Interviewer: The target is SsrA-binding protein from Limosilactobacillus fermentum.

Target sequence: MAKKNHQGLDANLIAQNKKARHDYTVTDTFEAGLVLTGTEIKSVRARRVTLKDGYAQFHNGELWLMNVHIAEFAGGNIFNHDPLRNRKLLLHKKELKKLQGELTAKGVTLVPLKMYLKHGYAKVLLGLAQGKHEYDKRNAIKKREQDRQIDRVMKHY

Starting binder: DREEILRQRDGYLRRFRAERREYARRLAAAHAGGQLTAEQREQMLRDEEEMEAQILAFFEEDLQ

Folding the sequences together gives this model.
């Protein structure tokens, strides 16, 4: 069924993590709330968000979104946010308990798949990810080394 | 379960409000020490109120 283009037309979609789909096999998803500062909300509405290196991690029984870049708001001043601050995620207790158990397993991580607005508030779809990370990194490194070598040869012509 | 959702909400709010009280003390000290203007301090406190509203809205969705 060809319905995936419907999501690409969603006016509330802020950012997607296409790299995560490439690097991981996603076995389950969880919708989380995200608590944002005033300057962060403005930047999110402008879609100035990068998810590709993000992950979620427990700290003191709470789930935190790490390494997600929300650009400083262009109209902001000395009260602008740190683009890479850690951000608390909101999930129901049942989901938190499930995730806490699942994230103890080796090779399992939790990554942001997309960010969107729901009733004016930020949400993040989290993916429980396993898998092919080490293999994909090795292949990317090999290709980058080969491409670098080709570029050097072409420069001399 | 409605009661479980309300208990979880109240736990998040209690922890957030405790953190906000400590943050407000640090802002007051920074203002008194000349590191913040009154306008800067007020805006940062408004941002904390908006953060609380986001928590409330998350749990209100689940009570519908």
């Amino acid at each position: 069924m060809a319905k995936k283009n419907h999501q690409g037309l969603d006016a509330n979609l802020i950012a997607q993590n296409k790299k995560a789909r490439h690097d991981y096999t996603v076995t389950d998803t969880f919708e989380a709330g995200l608590v944002l500062t005033g300057t962060e909300i403005k930047s999110v509405r402008a879609r100035r968000v990068t998810l590709k290196d993000g992950y979620a991690q427990f700290h003191n029984g709470e789930l935190w979104l790490m390494n997600v870049h929300i650009a400083e708001f262009a109209g902001g001043n000395i009260f602008n946010h740190d683009p890479l601050r850690n951000r608390k995620l909101l999930l129901h207790k049942k989901e938190l308990k499930k995730l806490q158990g699942e994230l103890t397993a080796k090779g399992v991580t939790l990554v942001p798949l997309k960010m969107y607005l729901k009733h004016g508030y930020a949400k993040v779809l989290l993916g429980l990810a396993q898998g092919k990370h080490e293999y994909d990194k090795r292949n990317a490194i090999k290709k980058r080394e080969q491409d670098r070598q080709i570029d050097r040869v072409m420069k001399h012509y | 379960d409605r009661e479980e959702i309300l208990r979880q909400r109240d736990g998040y709010l209690r922890r957030f409000r405790a953190e906000r009280r400590e943050y407000a003390r640090r802002l007051a000290a920074a203002h008194a020490g000349g590191q913040l203007t009154a306008e800067q301090r007020e805006q940062m406190l408004r941002d904390e109120e908006e953060m609380e509203a986001q928590i409330l809205a998350f749990f209100e969705e689940d009570l519908q």

Designer: All structures and binding effects here come from computation rather than measurement.

Interviewer: The first candidate is Phe58→Pro. What does that binder residue touch, and how does the edit fare?

Designer: Phe58, in the binder's second helix, rests against the target's Gly33, Leu90, Leu91 and His92. The edit brings a large predicted loss, with no reliable bound arrangement. Proline removes the aromatic ring and may also distort the helix.

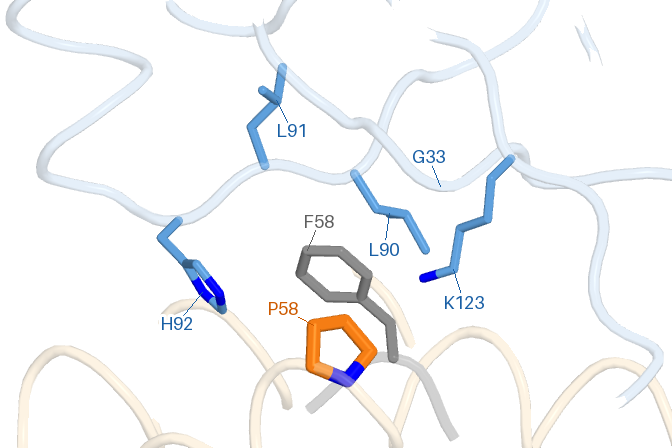
Phe58→Pro near target Gly33, Leu90, Leu91 and His92, with the old side chain gray, the new one orange and target residues blue. Dashes in these pictures mark polar contacts in a single prediction; the text goes by what most predictions agree on, which may be fewer bonds.

Interviewer: What about Glu4→Ala with Met44→Leu?

Designer: Glu4, in the first helix, grazes target Lys93, while Met44, in the second, leans on target Phe79. Computed binding is essentially unchanged. Neither replacement keeps a steady contact, though binder Glu19 now meets target Tyr157. Both original contacts seem dispensable.

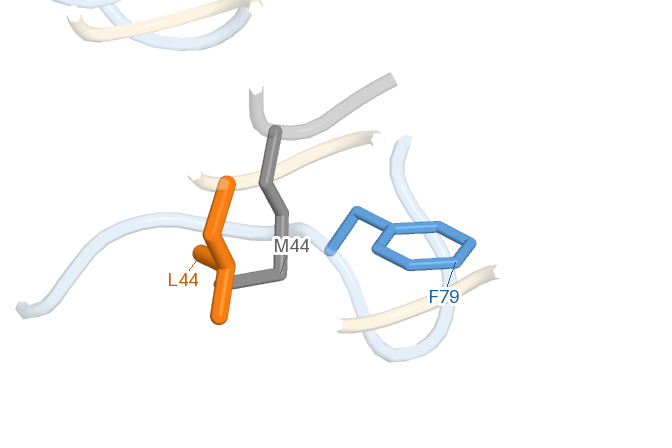
Met44→Leu beside target Phe79.

Interviewer: And Arg41→Gln with Glu61→Gln, both in the second helix?

Designer: Arg41 has no steady partner, and Glu61 forms a salt bridge with target Lys123. The pair is predicted to be tolerated, without a gain. The bridge disappears, as does binder Gln54's hydrogen bond to the backbone of target Leu36, suggesting neither is essential.

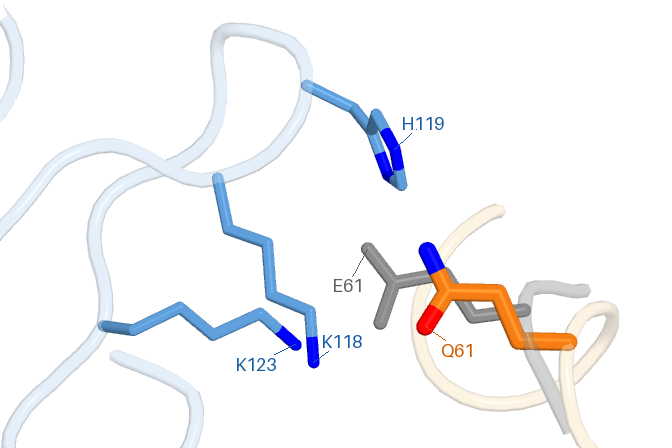
Glu61→Gln near target Lys118, His119 and Lys123.

Interviewer: What happens with Gln8→Tyr and Gln54→Val?

Designer: Both glutamines hydrogen-bond to the target backbone, Gln8 at Leu91 and Lys93, Gln54 at Leu36. Predicted binding stays about level. The binder shifts, with Tyr8 against target Leu96 and Val54 against target Tyr121. New contacts, including a salt bridge from binder Glu4 to target Lys97, may offset the lost bonds.

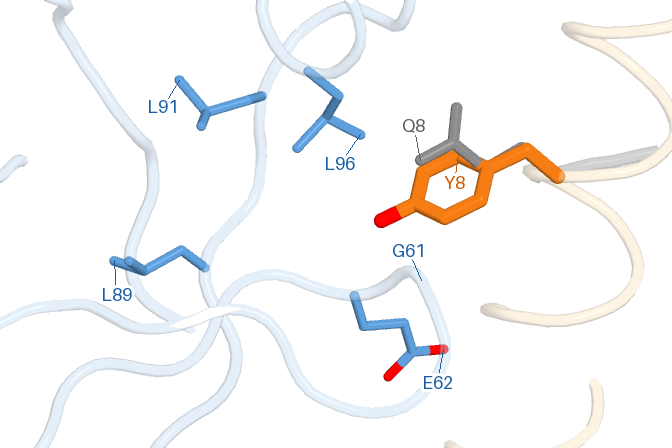
Gln8→Tyr near target Leu89, Leu91 and Leu96, with the old binder laid onto the new pose.

Interviewer: How do Arg41→Gly and Ala53→Leu fare?

Designer: Arg41 makes no lasting contact, and Ala53 only brushes target Tyr121. These edits are expected to make little difference. Binder Phe16 picks up target Val35, but Leu53 still only brushes the tyrosine, so its extra bulk apparently finds little to hold.

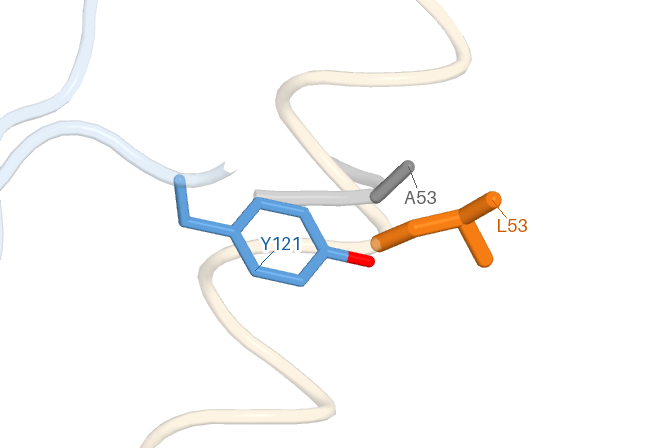
Ala53→Leu beside target Tyr121.

Interviewer: What about Gln54→Leu with Phe58→Trp?

Designer: Gln54 touches target Leu36 and Tyr121, and Phe58 covers the patch around target Leu90. Computed binding goes down sharply, and no dependable complex emerges. Tryptophan may be too bulky for that patch, although the two edits cannot be separated.

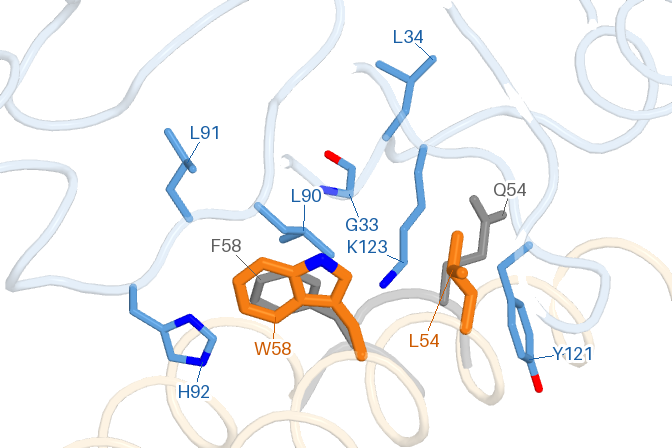
Phe58→Trp and Gln54→Leu near target Gly33, Leu90, His92 and Tyr121.

Interviewer: And Met44→Ile with Phe58→Leu?

Designer: Met44 lies against target Phe79, and Phe58 against that same patch. This candidate is predicted to be severely damaging, leaving the binder's placement uncertain. Since position 44 accepts leucine, I suspect the edit at 58, where being hydrophobic may not be enough without a flat ring.

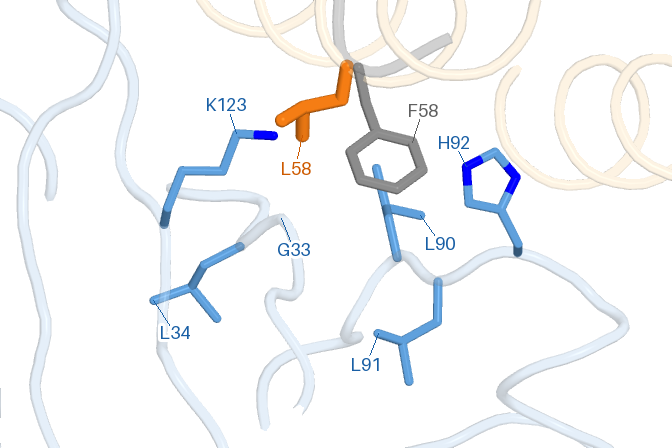
Phe58→Leu near target Gly33, Leu90, Leu91 and His92.

Interviewer: What do Glu50→Ala and Asp62→Ser do?

Designer: Both sit in the second helix, where Glu50 has no steady partner and Asp62 hydrogen-bonds to target His92. The result is a predicted gain, and this becomes the best design so far. Ser62 keeps the bond and Ala50 makes no steady contact, so the contacts don't explain it. Reduced negative charge or alanine's preference for helices might contribute.

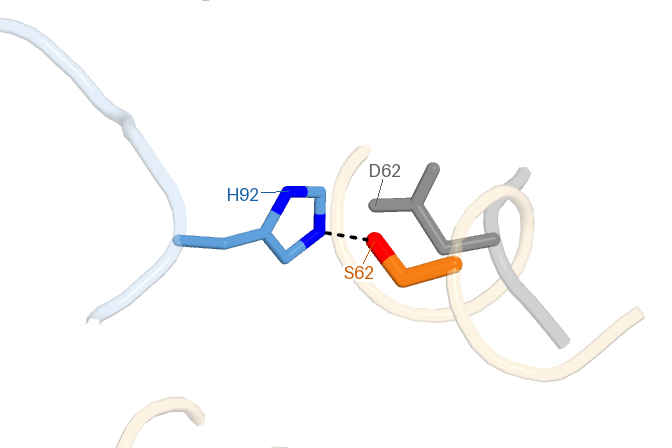
Asp62→Ser beside target His92.

Interviewer: On that design, what about Met44→Asn with Phe58→Ser?

Designer: Met44 now touches target Asn77 and Phe79, while Phe58 keeps its usual patch. The predicted loss is large, with no trustworthy pose. Small, polar serine probably cannot replace the ring's packing, which fits the other candidates lacking Phe58.

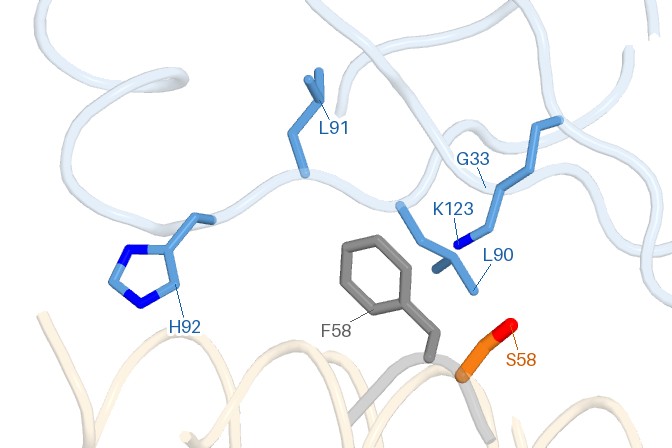
Phe58→Ser near target Gly33, Leu90, Leu91 and His92.

Interviewer: How about Arg26→Val and Gln54→Met?

Designer: Arg26, in the first helix, lies against target Phe79, and Gln54 bonds to target Leu36. Together the edits are expected to hurt. Met54 still touches target Tyr121 but loses the backbone bond, Val26 hardly reaches Phe79, and binder Tyr12 loses a bond to target Leu89. The losses may add up, since other candidates tolerate losing Gln54's bond.

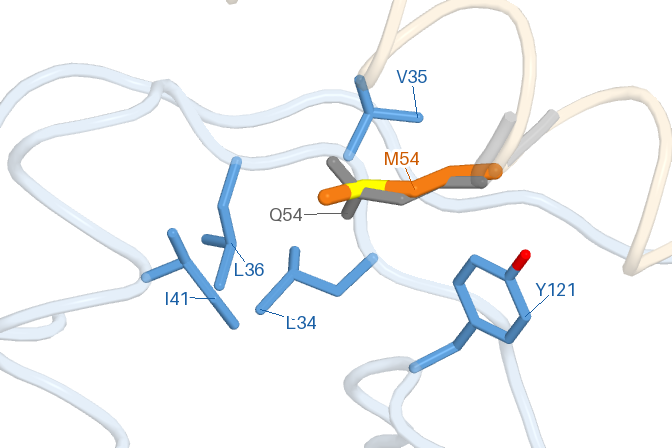
Gln54→Met near target Val35, Leu36 and Tyr121.

Interviewer: What comes of Met44→Ser with Met51→Lys?

Designer: Met44 contacts target Asn77 and Phe79, and Met51 the target loop at Leu36 and Thr37. Computed binding hardly moves. Ser44 only skims Phe79, while Lys51 lies along the loop despite the like charge of target Arg85 nearby. Its long carbon chain may stand in for methionine.

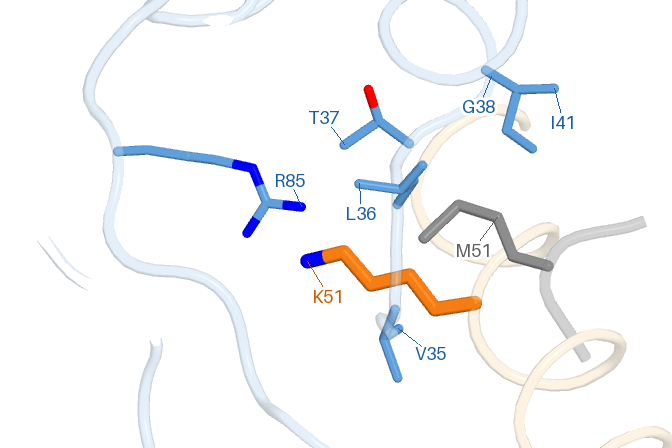
Met51→Lys near target Val35, Leu36, Thr37 and Arg85.

Interviewer: And Arg26→Thr with Gln40→Arg?

Designer: Arg26 rests on target Phe79, and Gln40, in the second helix, grazes target Asn77. The pair is predicted to be advantageous and is carried forward. Thr26 has no steady contact and Arg40 still only grazes Asn77, but binder Asp47 gains a hydrogen bond to target Thr37. The benefit may be indirect, and neither edit can take sole credit.

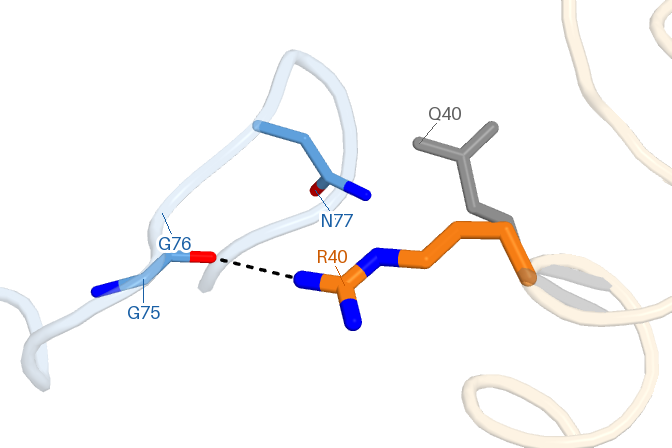
Gln40→Arg near target Gly75, Gly76 and Asn77, with the old binder laid onto the new pose.

Interviewer: What about Gln8→Tyr, this time with Met51→Gln?

Designer: Gln8 bonds to the target backbone at Leu91 and Lys93, and Met51 touches target Val35 and Thr37. Computed binding goes down steeply. Both replacements still touch the target, but Tyr8 lacks those bonds, and binder Asp47 loses its hold on target Thr37 and Gly38. Weakening both areas at once may explain the difference from the earlier Tyr8 candidate.

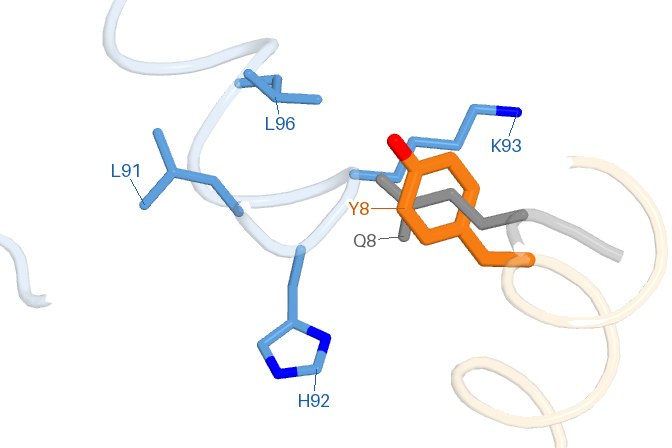
Gln8→Tyr near target Leu91, His92, Lys93 and Leu96.

Interviewer: How does Ala53→Pro fare alone?

Designer: Ala53, within the second helix, just brushes target Tyr121. There is a large predicted gain, making this the best design so far. Pro53 has equally little contact, but binder Asp47 gains a hydrogen bond to target Thr39. Proline usually disrupts helices, and here a bend might seat this one better, though that is an inference.

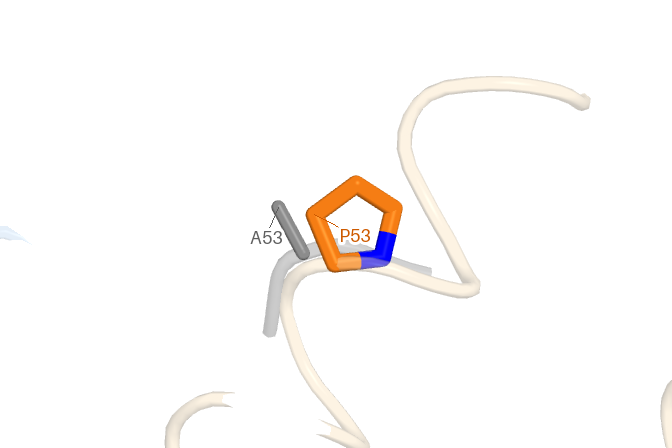
Ala53→Pro, with no target residue close enough to be drawn.

Interviewer: What about Glu39→Asp with Arg40→Asp?

Designer: Glu39 has no steady partner, while Arg40 now lies against target Phe79. The edits are predicted to be damaging. Asp40 still touches Phe79, but the bonds from binder Asp47 to target Thr39 and binder Tyr12 to target Leu89 disappear. Aspartate is a poor helix former, so two together may unsettle this stretch.

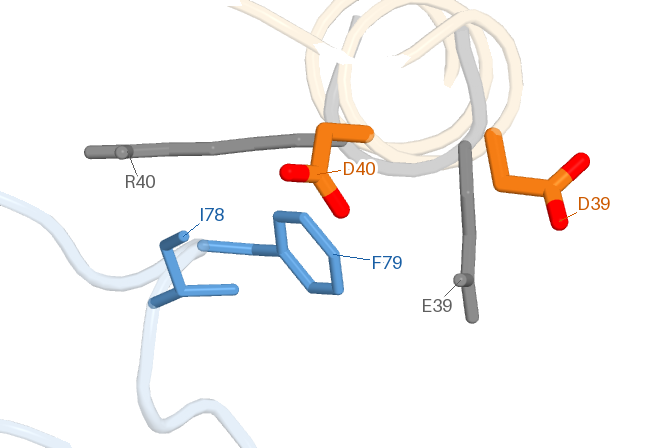
Arg40→Asp and Glu39→Asp near target Ile78 and Phe79.

Interviewer: And Phe16→Asn with Thr26→Arg, in the first helix?

Designer: Phe16 makes no lasting contact, and Thr26 skims target Tyr157. Computed binding goes up, so both edits are kept. The restored Arg26 hydrogen-bonds to the backbone of target Lys155 and His156, while binder Glu19 and Glu48 engage Tyr157. Asn16 only grazes target Lys88. Holding the target's tail may help, but neither edit is isolated.

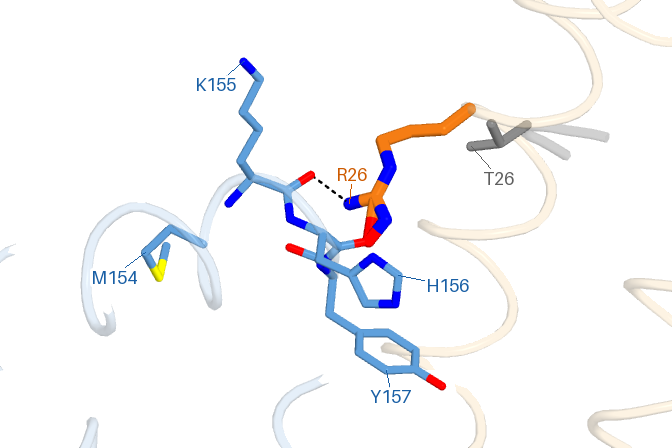
Thr26→Arg near target Met154, Lys155, His156 and Tyr157.

Interviewer: What does Arg26→Gln do by itself?

Designer: Arg26 makes those backbone bonds and rests against target His156. The edit is predicted to be tolerated, with no gain, so arginine stays. Gln26 has no steady contact, and several binder contacts with target Tyr157 vanish. The tail therefore seems to contribute little, and Asn16 may matter more than its contacts suggest.

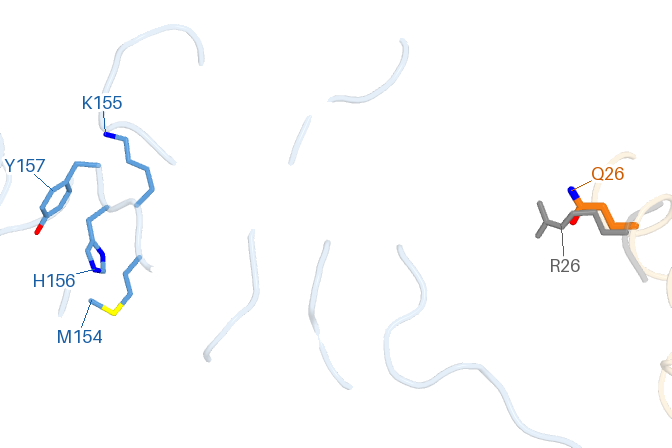
Arg26→Gln near target Met154, Lys155, His156 and Tyr157.

Interviewer: How about Glu19→Asp with Tyr23→His?

Designer: Glu19 forms a salt bridge with target Lys88 and touches target Trp64 and Tyr157, and Tyr23 also meets Tyr157. Predicted binding is about the same, so neither edit is kept. Asp19 retains the bridge and His23 moves to target His156, again suggesting that the Tyr157 contacts are optional.

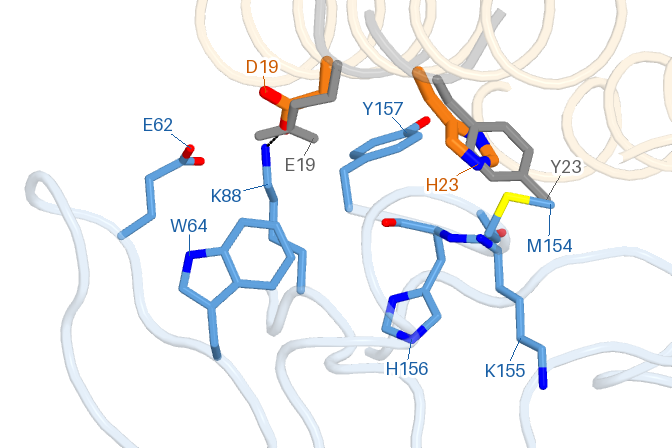
Glu19→Asp and Tyr23→His near target Trp64, Lys88, His156 and Tyr157.

Interviewer: Which design is best overall?

Designer: The one carrying Phe16→Asn, Gln40→Arg, Glu50→Ala, Ala53→Pro and Asp62→Ser. It shows a large predicted gain over the start, with a confidently modelled interface.

Its sequence is: DREEILRQRDGYLRRNRAERREYARRLAAAHAGGQLTAERREQMLRDEEAMEPQILAFFEESLQ

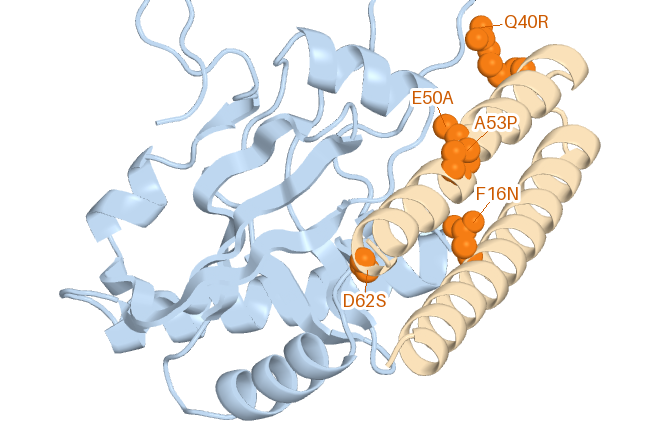
The final complex, with the target pale blue, the binder pale orange and side chains that differ from the start as orange spheres.

Interviewer: What does this target want from a binder?

Designer: Most clearly, the predictions favor phenylalanine at binder position 58, against target Gly33 and Leu90 through His92. They also favor proline at 53, and designs in which the short, polar Asp47 hydrogen-bonds to target Thr37 through Thr39, although Asp47 itself is never varied.

Binder Gln8 and Gln54 supply amides that bond to the target backbone, and Met51 lays a long side chain against target Val35. Binder Tyr12 covers target Lys88 and Leu90, while binder Arg15 and an acid at 19 pair with target Glu62 and Lys88, respectively. A small hydrogen-bonding residue suffices at 62, and positions 41, 44 and 61 appear more forgiving.

The predictions argue against replacing Phe58, placing aspartates at both 39 and 40, or giving up the glutamines' backbone bonds while also weakening other parts of the interface without compensation.